A lone tryptophan, set in a helix, marks this site on an oxidoreductase from Acetobacteraceae. The rest of the site is a mix of helices, strands and loops rich in leucine, valine and isoleucine. Nothing here comes from a binding experiment: structures and effects alike are predicted.

Target sequence: MSIRGKVALVTGASSGIGAATARKLATEGAIVGLAARRKDRLDTLAAEITGAGGKAVALSTDVTDLTSCKAAADALIAQFGRIDVLVNNAGLMPLSNIDSLKVDEWQRMVDVNVSGVLNATAAVLPRMIAQHSGQIWRDRRTPD

Starting minibinder, 67 residues: SPMLLPSILMEREEGRFVKIYIYEDDGEYELYKADIDKDGNPEFSEVESEEDIKIAKEFAKLIGIDI

Folding the sequences together gives this model.
Amino acid sequence: MSIRGKVALVTGASSGIGAATARKLATEGAIVGLAARRKDRLDTLAAEITGAGGKAVALSTDVTDLTSCKAAADALIAQFGRIDVLVNNAGLMPLSNIDSLKVDEWQRMVDVNVSGVLNATAAVLPRMIAQHSGQIWRDRRTPD
Amino acid sequence: SPMLLPSILMEREEGRFVKIYIYEDDGEYELYKADIDKDGNPEFSEVESEEDIKIAKEFAKLIGIDI
């Protein structure tokens, strides 16, 4: 997969697989939008990536809030002009020991795992589509 | 119990998008995709073609998984 010069949004980017994925994308030449709740962890990761010669931006994001996801996507587009890739990582938690979990812990895990993926997709996909279709119409419009 | 691993949404070809899912259960991986048309409507299927398996393997490597 050639991702050099592409703009990627990574959810759950502040630790674990999300952070590792963000680093690898940046090493391979992508511009990386780092989306997670923990602004301080995102700022540290962005500085690490930028210090290594990569490009990243910290985007404090609550994936259970669609408006928050839209704001993150819009901020990334405003700075870099496009979004080419979404890596959905927020809300990905093992459901180990589910029989021993309390009901409210179940509800939190479901909310994050399901809503987060849906919200990030709903925020990003229409913008990917629009950046193609809308430009074709506007670029070819004849002056009055 | 199955684990939902990260998924990737990307442009497959001009104006067509794909979302690739990887599910893991007991060291076994199942690969699914949603092909998304220009109106944003998904069509879900298993990843079966050699080309789609290659894309899924490249994504898995990106997130640190060997499939």

The binder's first strand pairs with the target's backbone, Ser7 to Asn88 and Leu9 to Leu86. Its Phe17 rests against the target's Leu125, Met128 and Ile129, and its helix lies along the target's Thr21, Lys24 and Leu25. Each mutant is compared with the reference, the best design up to that point.

## Mutant 1: positions 5 and 8

What do L5E and I8V do to the binder's first strand?

Prediction: The mutant binds worse. In the reference, Leu5 only grazes the target's Leu92, while Ile8 packs against its Met1, Val85 and Val87. The mutant has no reliable pose. Adding a charge and trimming a hydrophobic side chain could each be costly, and the two cannot be separated here. Neither is kept.

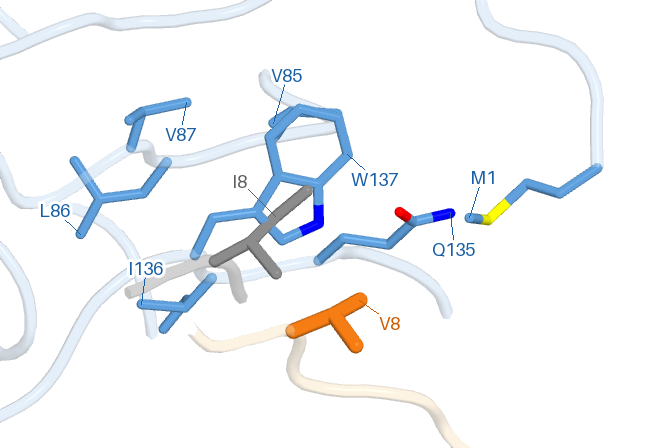
I8V near the target's Met1, Val85 and Val87, with the old side chain gray, the new one orange and target residues blue. These views use one predicted model apiece and draw its polar contacts as dashes; the text counts only contacts that most of the models share.

## Mutant 2: positions 19 and 40

How does the binder fare with K19Q in its second strand and G40W in its fourth?

Prediction: The modelled interaction gets stronger. Gln19 keeps the hydrogen bond that lysine made to the target's Thr121, now without a charge. Gly40 hardly reached the target's Leu125 and Ile129, whereas Trp40 lies against Pro126 and Ile129. Covering that nonpolar surface may help, though the credit belongs to the pair. This becomes the reference.

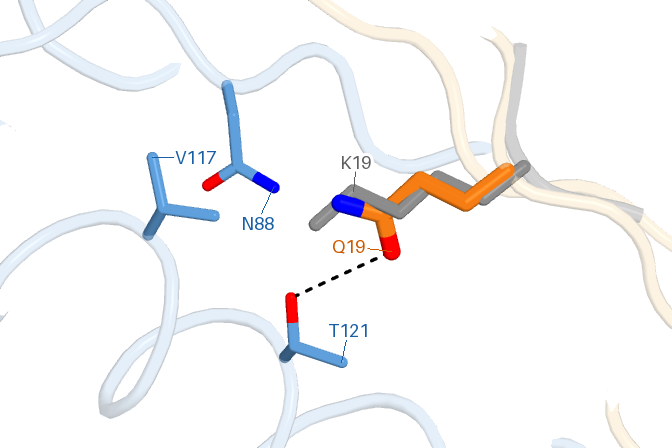
K19Q beside the target's Asn88, Val117 and Thr121.

## Mutant 3: position 59

What happens when F59W enlarges an aromatic side chain in the binder's helix?

Prediction: The mutant binds worse. Tryptophan touches the target's Val87 as phenylalanine did, but the pose shifts. Among the losses are the binder's Lys61 backbone hydrogen bond to Lys24 and its Ile63 contact with Ile17. The larger ring seems to displace the helix, so Phe59 stays.

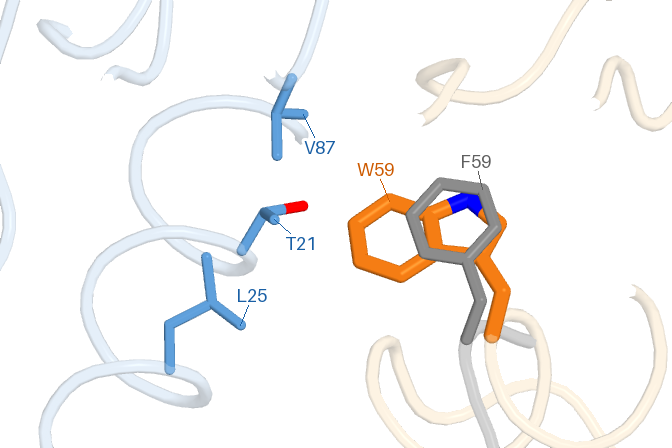
F59W with the target's Thr21, Leu25 and Val87.

## Mutant 4: positions 6, 8 and 14

What follows from P6F and I8F in the first strand, with E14H in the next loop?

Prediction: The interaction is far weaker, and no dependable pose emerges. In the reference, Pro6 sits against the target's Ile17, Asn89 and Leu92, Ile8 against Val85, and Glu14 against His132. The new phenyl rings may crowd the paired strands, but no single swap can be blamed. All are dropped.

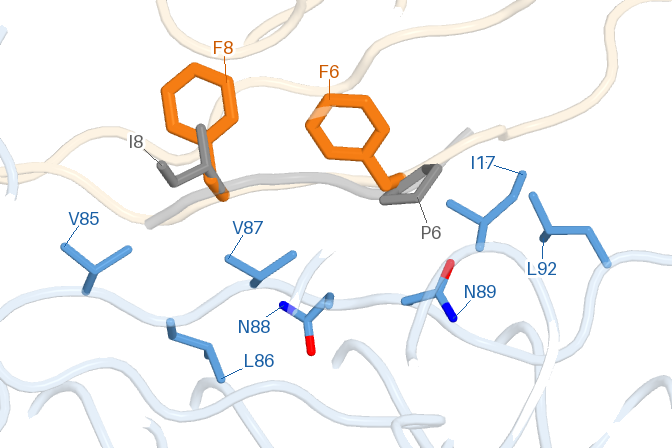
P6F and I8F near the target's Ile17, Val85, Val87 and Asn89.

## Mutant 5: positions 6, 40 and 67

Where do P6I, W40L and, at the binder's tail, I67L lead?

Prediction: This mutant binds better, in a shifted pose. Ile6 meets the target's Val87 and Asn89, giving up proline's contacts with Ile17 and Leu92. Leu40 keeps the target's Ile129 and trades Pro126 for Val103. Position 67 has no lasting contact either way.

Elsewhere, the binder's Leu5 reaches Ile17 and its Ser7 gains a further hydrogen bond to Asn88, while Ile8 leaves Val85. Isoleucine suits a strand better than proline does, which may contribute, although no swap is tested alone. All three enter the reference.

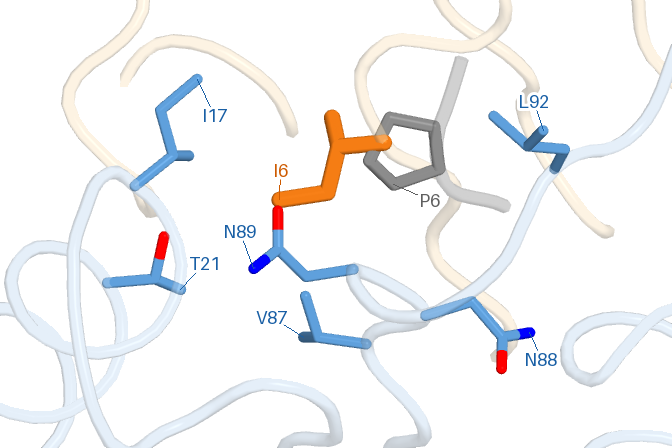
P6I among the target's Ile17, Val87, Asn89 and Leu92.

## Mutant 6: position 15

What is the effect of G15N in the loop after the first strand?

Prediction: Binding gets weaker. The backbone of Gly15 hydrogen-bonds to the target's His132, but Asn15 merely brushes His132 and Ile129. The pose moves, and the binder's Tyr21, Tyr23 and Tyr32 lose their respective contacts with Ile98, the Met93 backbone and Leu95. The loop may depend on glycine's flexibility, and Gly15 is retained.

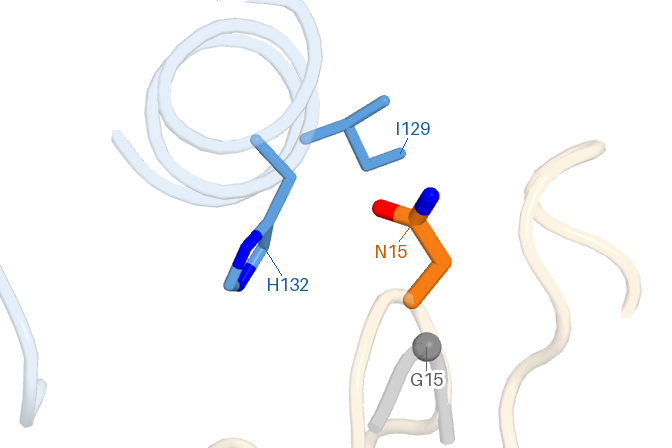
G15N next to the target's Ile129 and His132.

## Mutant 7: position 4

Does it matter if L4V shortens a side chain early in the first strand?

Prediction: The mutant binds far worse and cannot be placed with confidence. Leu4 packs against the target's Met93 and Val117. Valine is also hydrophobic, but it is shorter and branches nearer the backbone, so it probably cannot fill the same space. Leu4 stays.

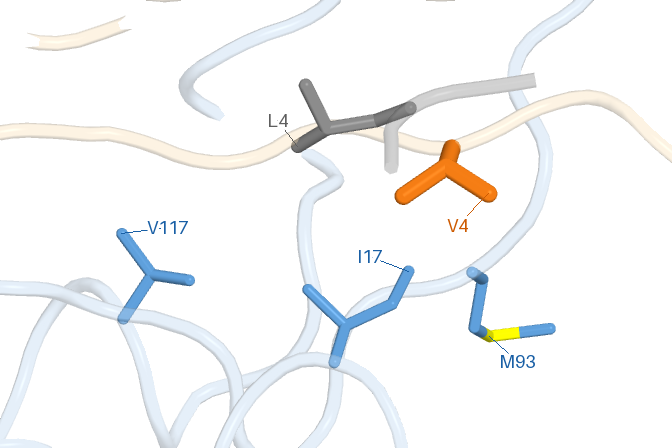
L4V with the target's Ile17, Met93 and Val117.

## Mutant 8: positions 8 and 62

How does I8K in the first strand combine with L62I in the helix?

Prediction: The modelled interaction weakens sharply, leaving no trustworthy pose. Ile8 only skims the target's Val85, Leu86 and Val87, while Leu62 nestles against Ile3 and Leu25. Lysine brings charge to a nonpolar patch, and isoleucine is less suited to a helix than leucine. Either could be responsible, and neither is kept.

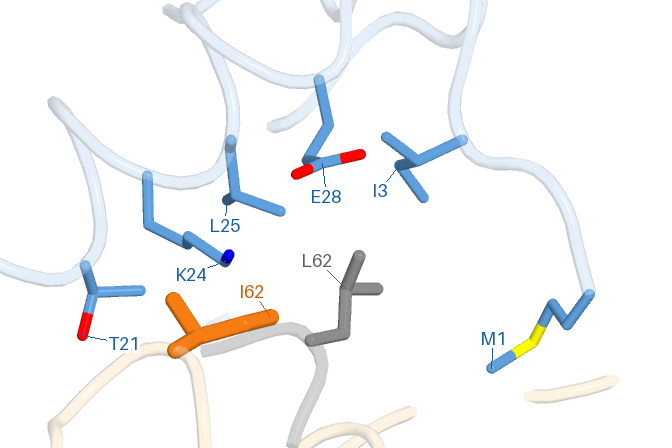
L62I laid onto the reference's pose, near the target's Met1, Ile3 and Leu25.

## Mutant 9: positions 14 and 23

What comes of E14F in the loop together with Y23D in the second strand?

Prediction: Binding is much worse, with no credible pose. Glu14 lies against the target's His132. Tyr23 hydrogen-bonds to the target's Met93 backbone and packs against Leu95, and a short, charged aspartate is unlikely to do both jobs. That is a plausible cause, though E14F may share the blame. The reference stands.

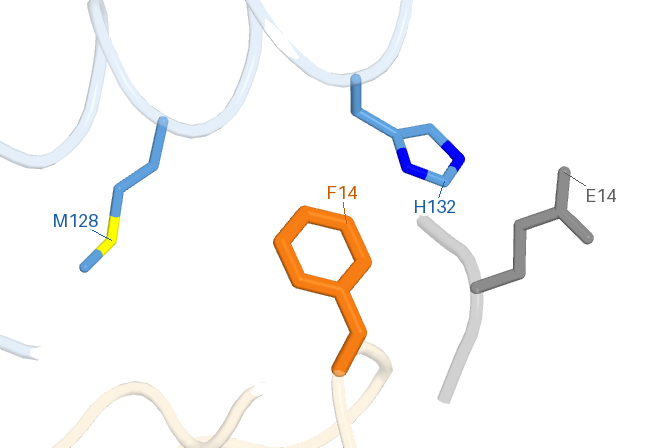
E14F laid onto the reference's pose, beside the target's Met128 and His132.

## Mutant 10: position 63

What changes when I63V takes one carbon from a side chain in the helix?

Prediction: The interaction gets stronger. Isoleucine touches the target's Thr21, and valine touches both Thr21 and Val87. The binder's Glu58 also reaches Met1 and its Lys61 backbone bonds to Lys24, although Ile6 loses Asn89. The smaller side chain appears to let the helix settle closer. Val63 joins the reference.

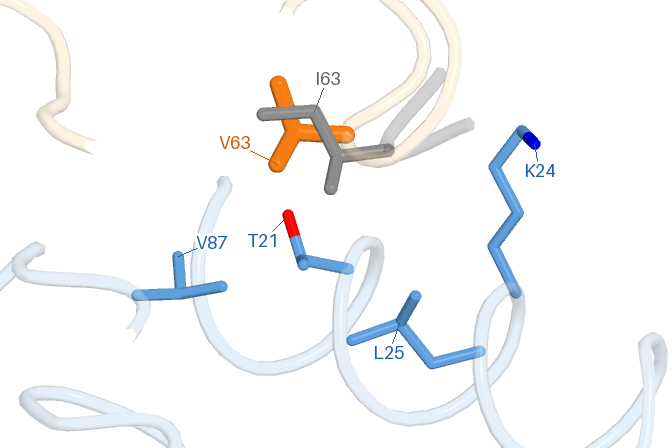
I63V with the target's Thr21, Lys24, Leu25 and Val87.

## Mutant 11: position 7

How does S7N, one polar residue for another, affect the paired strand?

Prediction: The mutant binds far worse. Asn7 keeps serine's backbone pairing and additional hydrogen bond with the target's Asn88, and even packs against it. Farther off, the binder's helix loses its contacts from Glu58 to Met1 and from Lys61 to Lys24. The local contacts do not explain so large a drop. Ser7 stays.

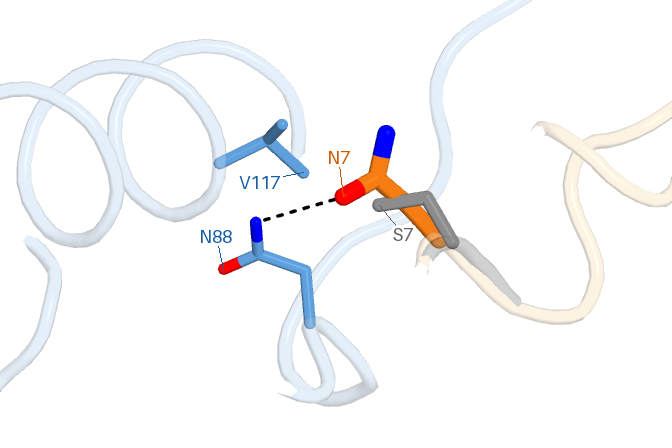
S7N beside the target's Asn88 and Val117.

## Mutant 12: position 7

And what about S7V, which makes the same position nonpolar?

Prediction: The modelled interaction is far weaker, and the pose is uncertain. Valine lacks the hydroxyl that serine can offer the target's Asn88. Yet asparagine kept its hydrogen bonds and also fared badly, so limited room may be the common problem: both are larger than serine. The swap is dropped.

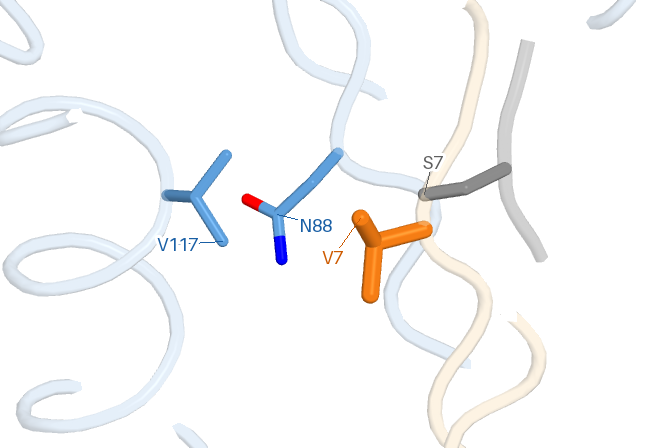
S7V beside the target's Asn88 and Val117.

## Mutant 13: position 42

What does P42A do where the fourth strand meets the target's Trp106?

Prediction: This one binds better. Alanine still packs against Trp106 and adds a backbone hydrogen bond with the target's Leu101, though the binder's Glu58 loses Met1. Proline has no backbone NH to donate, so replacing it probably lets this strand pair with the target's loop. Ala42 is carried forward.

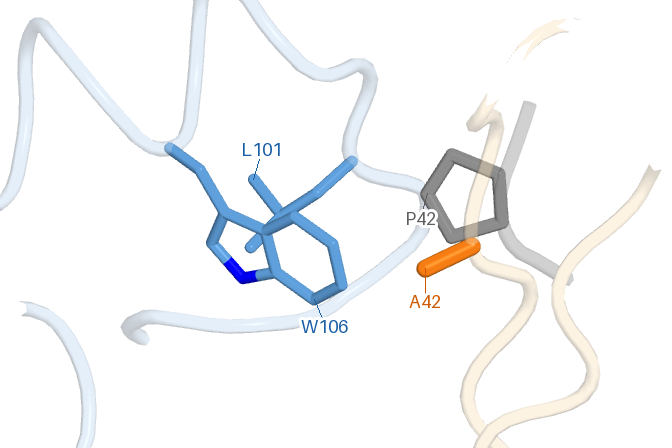
P42A with the target's Leu101 and Trp106.

## Mutant 14: position 62

What results when L62W puts a large ring on the helix?

Prediction: The interaction gets weaker. Trp62 keeps leucine's contacts with the target's Met1 and Ile3 and adds Leu25. Despite some gains elsewhere, the binder's Lys61 loses Lys24, Val63 loses Val87 and Leu5 loses Ile17. The ring may win its extra contact by unseating the helix. Leu62 is retained.

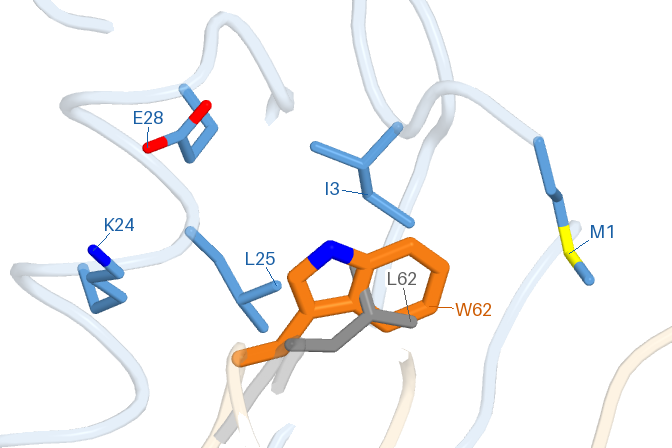
L62W near the target's Met1, Ile3, Lys24 and Leu25.

## Mutant 15: positions 18, 34 and 61

How do V18I and A34L in the strands work out alongside K61E in the helix?

Prediction: The mutant binds worse. Position 18 makes no steady target contact before or after, and Leu34 reaches the target's Trp106, which alanine did not. Glu61, however, lacks the backbone hydrogen bond to Lys24, while the binder's Leu62 loses Ile3 and Val63 loses Val87. A looser helix may outweigh the gains, but the swaps cannot be judged individually. None is kept.

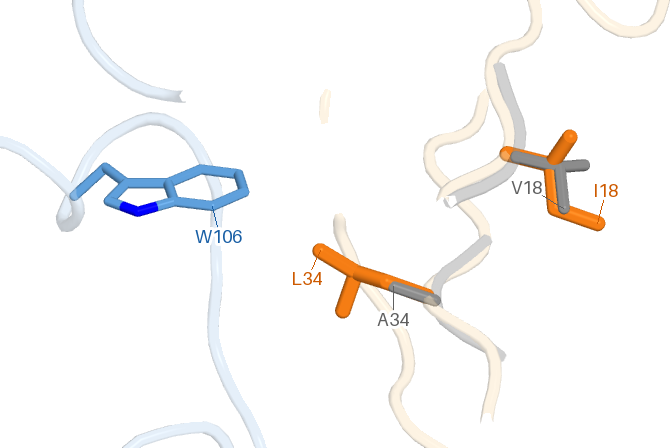
A34L and V18I shown with the target's Trp106.

## Mutant 16: positions 8 and 63

What is the result of I8L in the first strand with V63F in the helix?

Prediction: Binding is far weaker. Leu8, like isoleucine, scarcely meets the target's Val85, Leu86 and Val87. Phe63 keeps Thr21 but exchanges Val87 for Ile17, and the binder's Leu5, Met10 and Ala42 lose Ile17, Val85 and Trp106 respectively. Too much bulk at 63 would agree with valine's advantage over isoleucine, though I8L may contribute. Both are dropped.

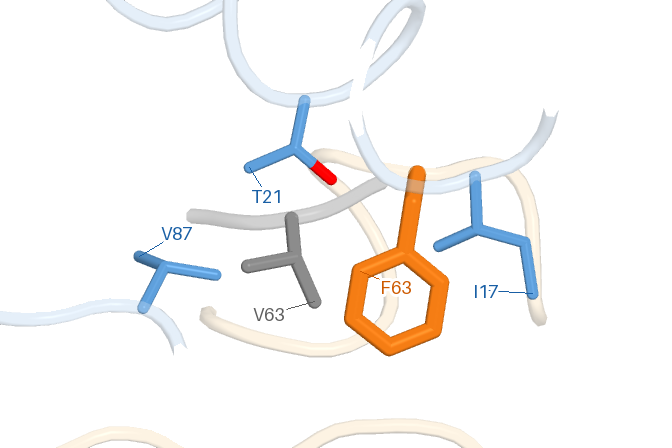
V63F among the target's Ile17, Thr21 and Val87.

## What this target wants

The best design overall is mutant 13, which differs from the start by P6I, K19Q, G40L, P42A, I63V and I67L. It is predicted to bind far better than the starting binder, with a confidently modelled interface.

Final sequence: SPMLLISILMEREEGRFVQIYIYEDDGEYELYKADIDKDLNAEFSEVESEEDIKIAKEFAKLVGIDL

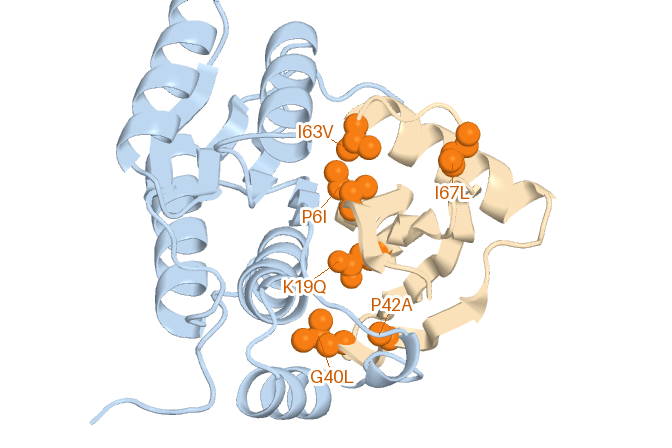
The whole final complex, with the target pale blue, the binder pale orange and side chains that differ from the start as orange spheres.

The predictions favor backbone pairing along two stretches: the binder's Ser7 and Leu9 with the target's Asn88 and Leu86, and its Leu40 and Ala42 with Val103 and Leu101. Position 7 does best as a small serine, and position 42 as alanine, which offers a backbone NH and still touches Trp106.

Around these bonds, they favor well-fitted hydrophobic side chains. The binder's Leu4 meets Val117, Ile6 meets Val87, and Leu9, Phe17, Ile36 and Leu40 cover the patch formed by Leu125, Met128 and Ile129. Its Tyr21, Tyr23 and Tyr32 line the target's loop from Met93 to Ile98, and Gln19 supplies a polar partner for Thr121. In the binder's helix, Phe59, Leu62 and a compact Val63 fit against the target's Met1, Ile3, Thr21 and Val87.

The predictions argue against shortening Leu4, enlarging Ser7, putting asparagine at 15, restoring proline at 42, or placing tryptophan at 59 or 62. Changes to Ile8 and Tyr23 also call for caution, though these appear only alongside other swaps.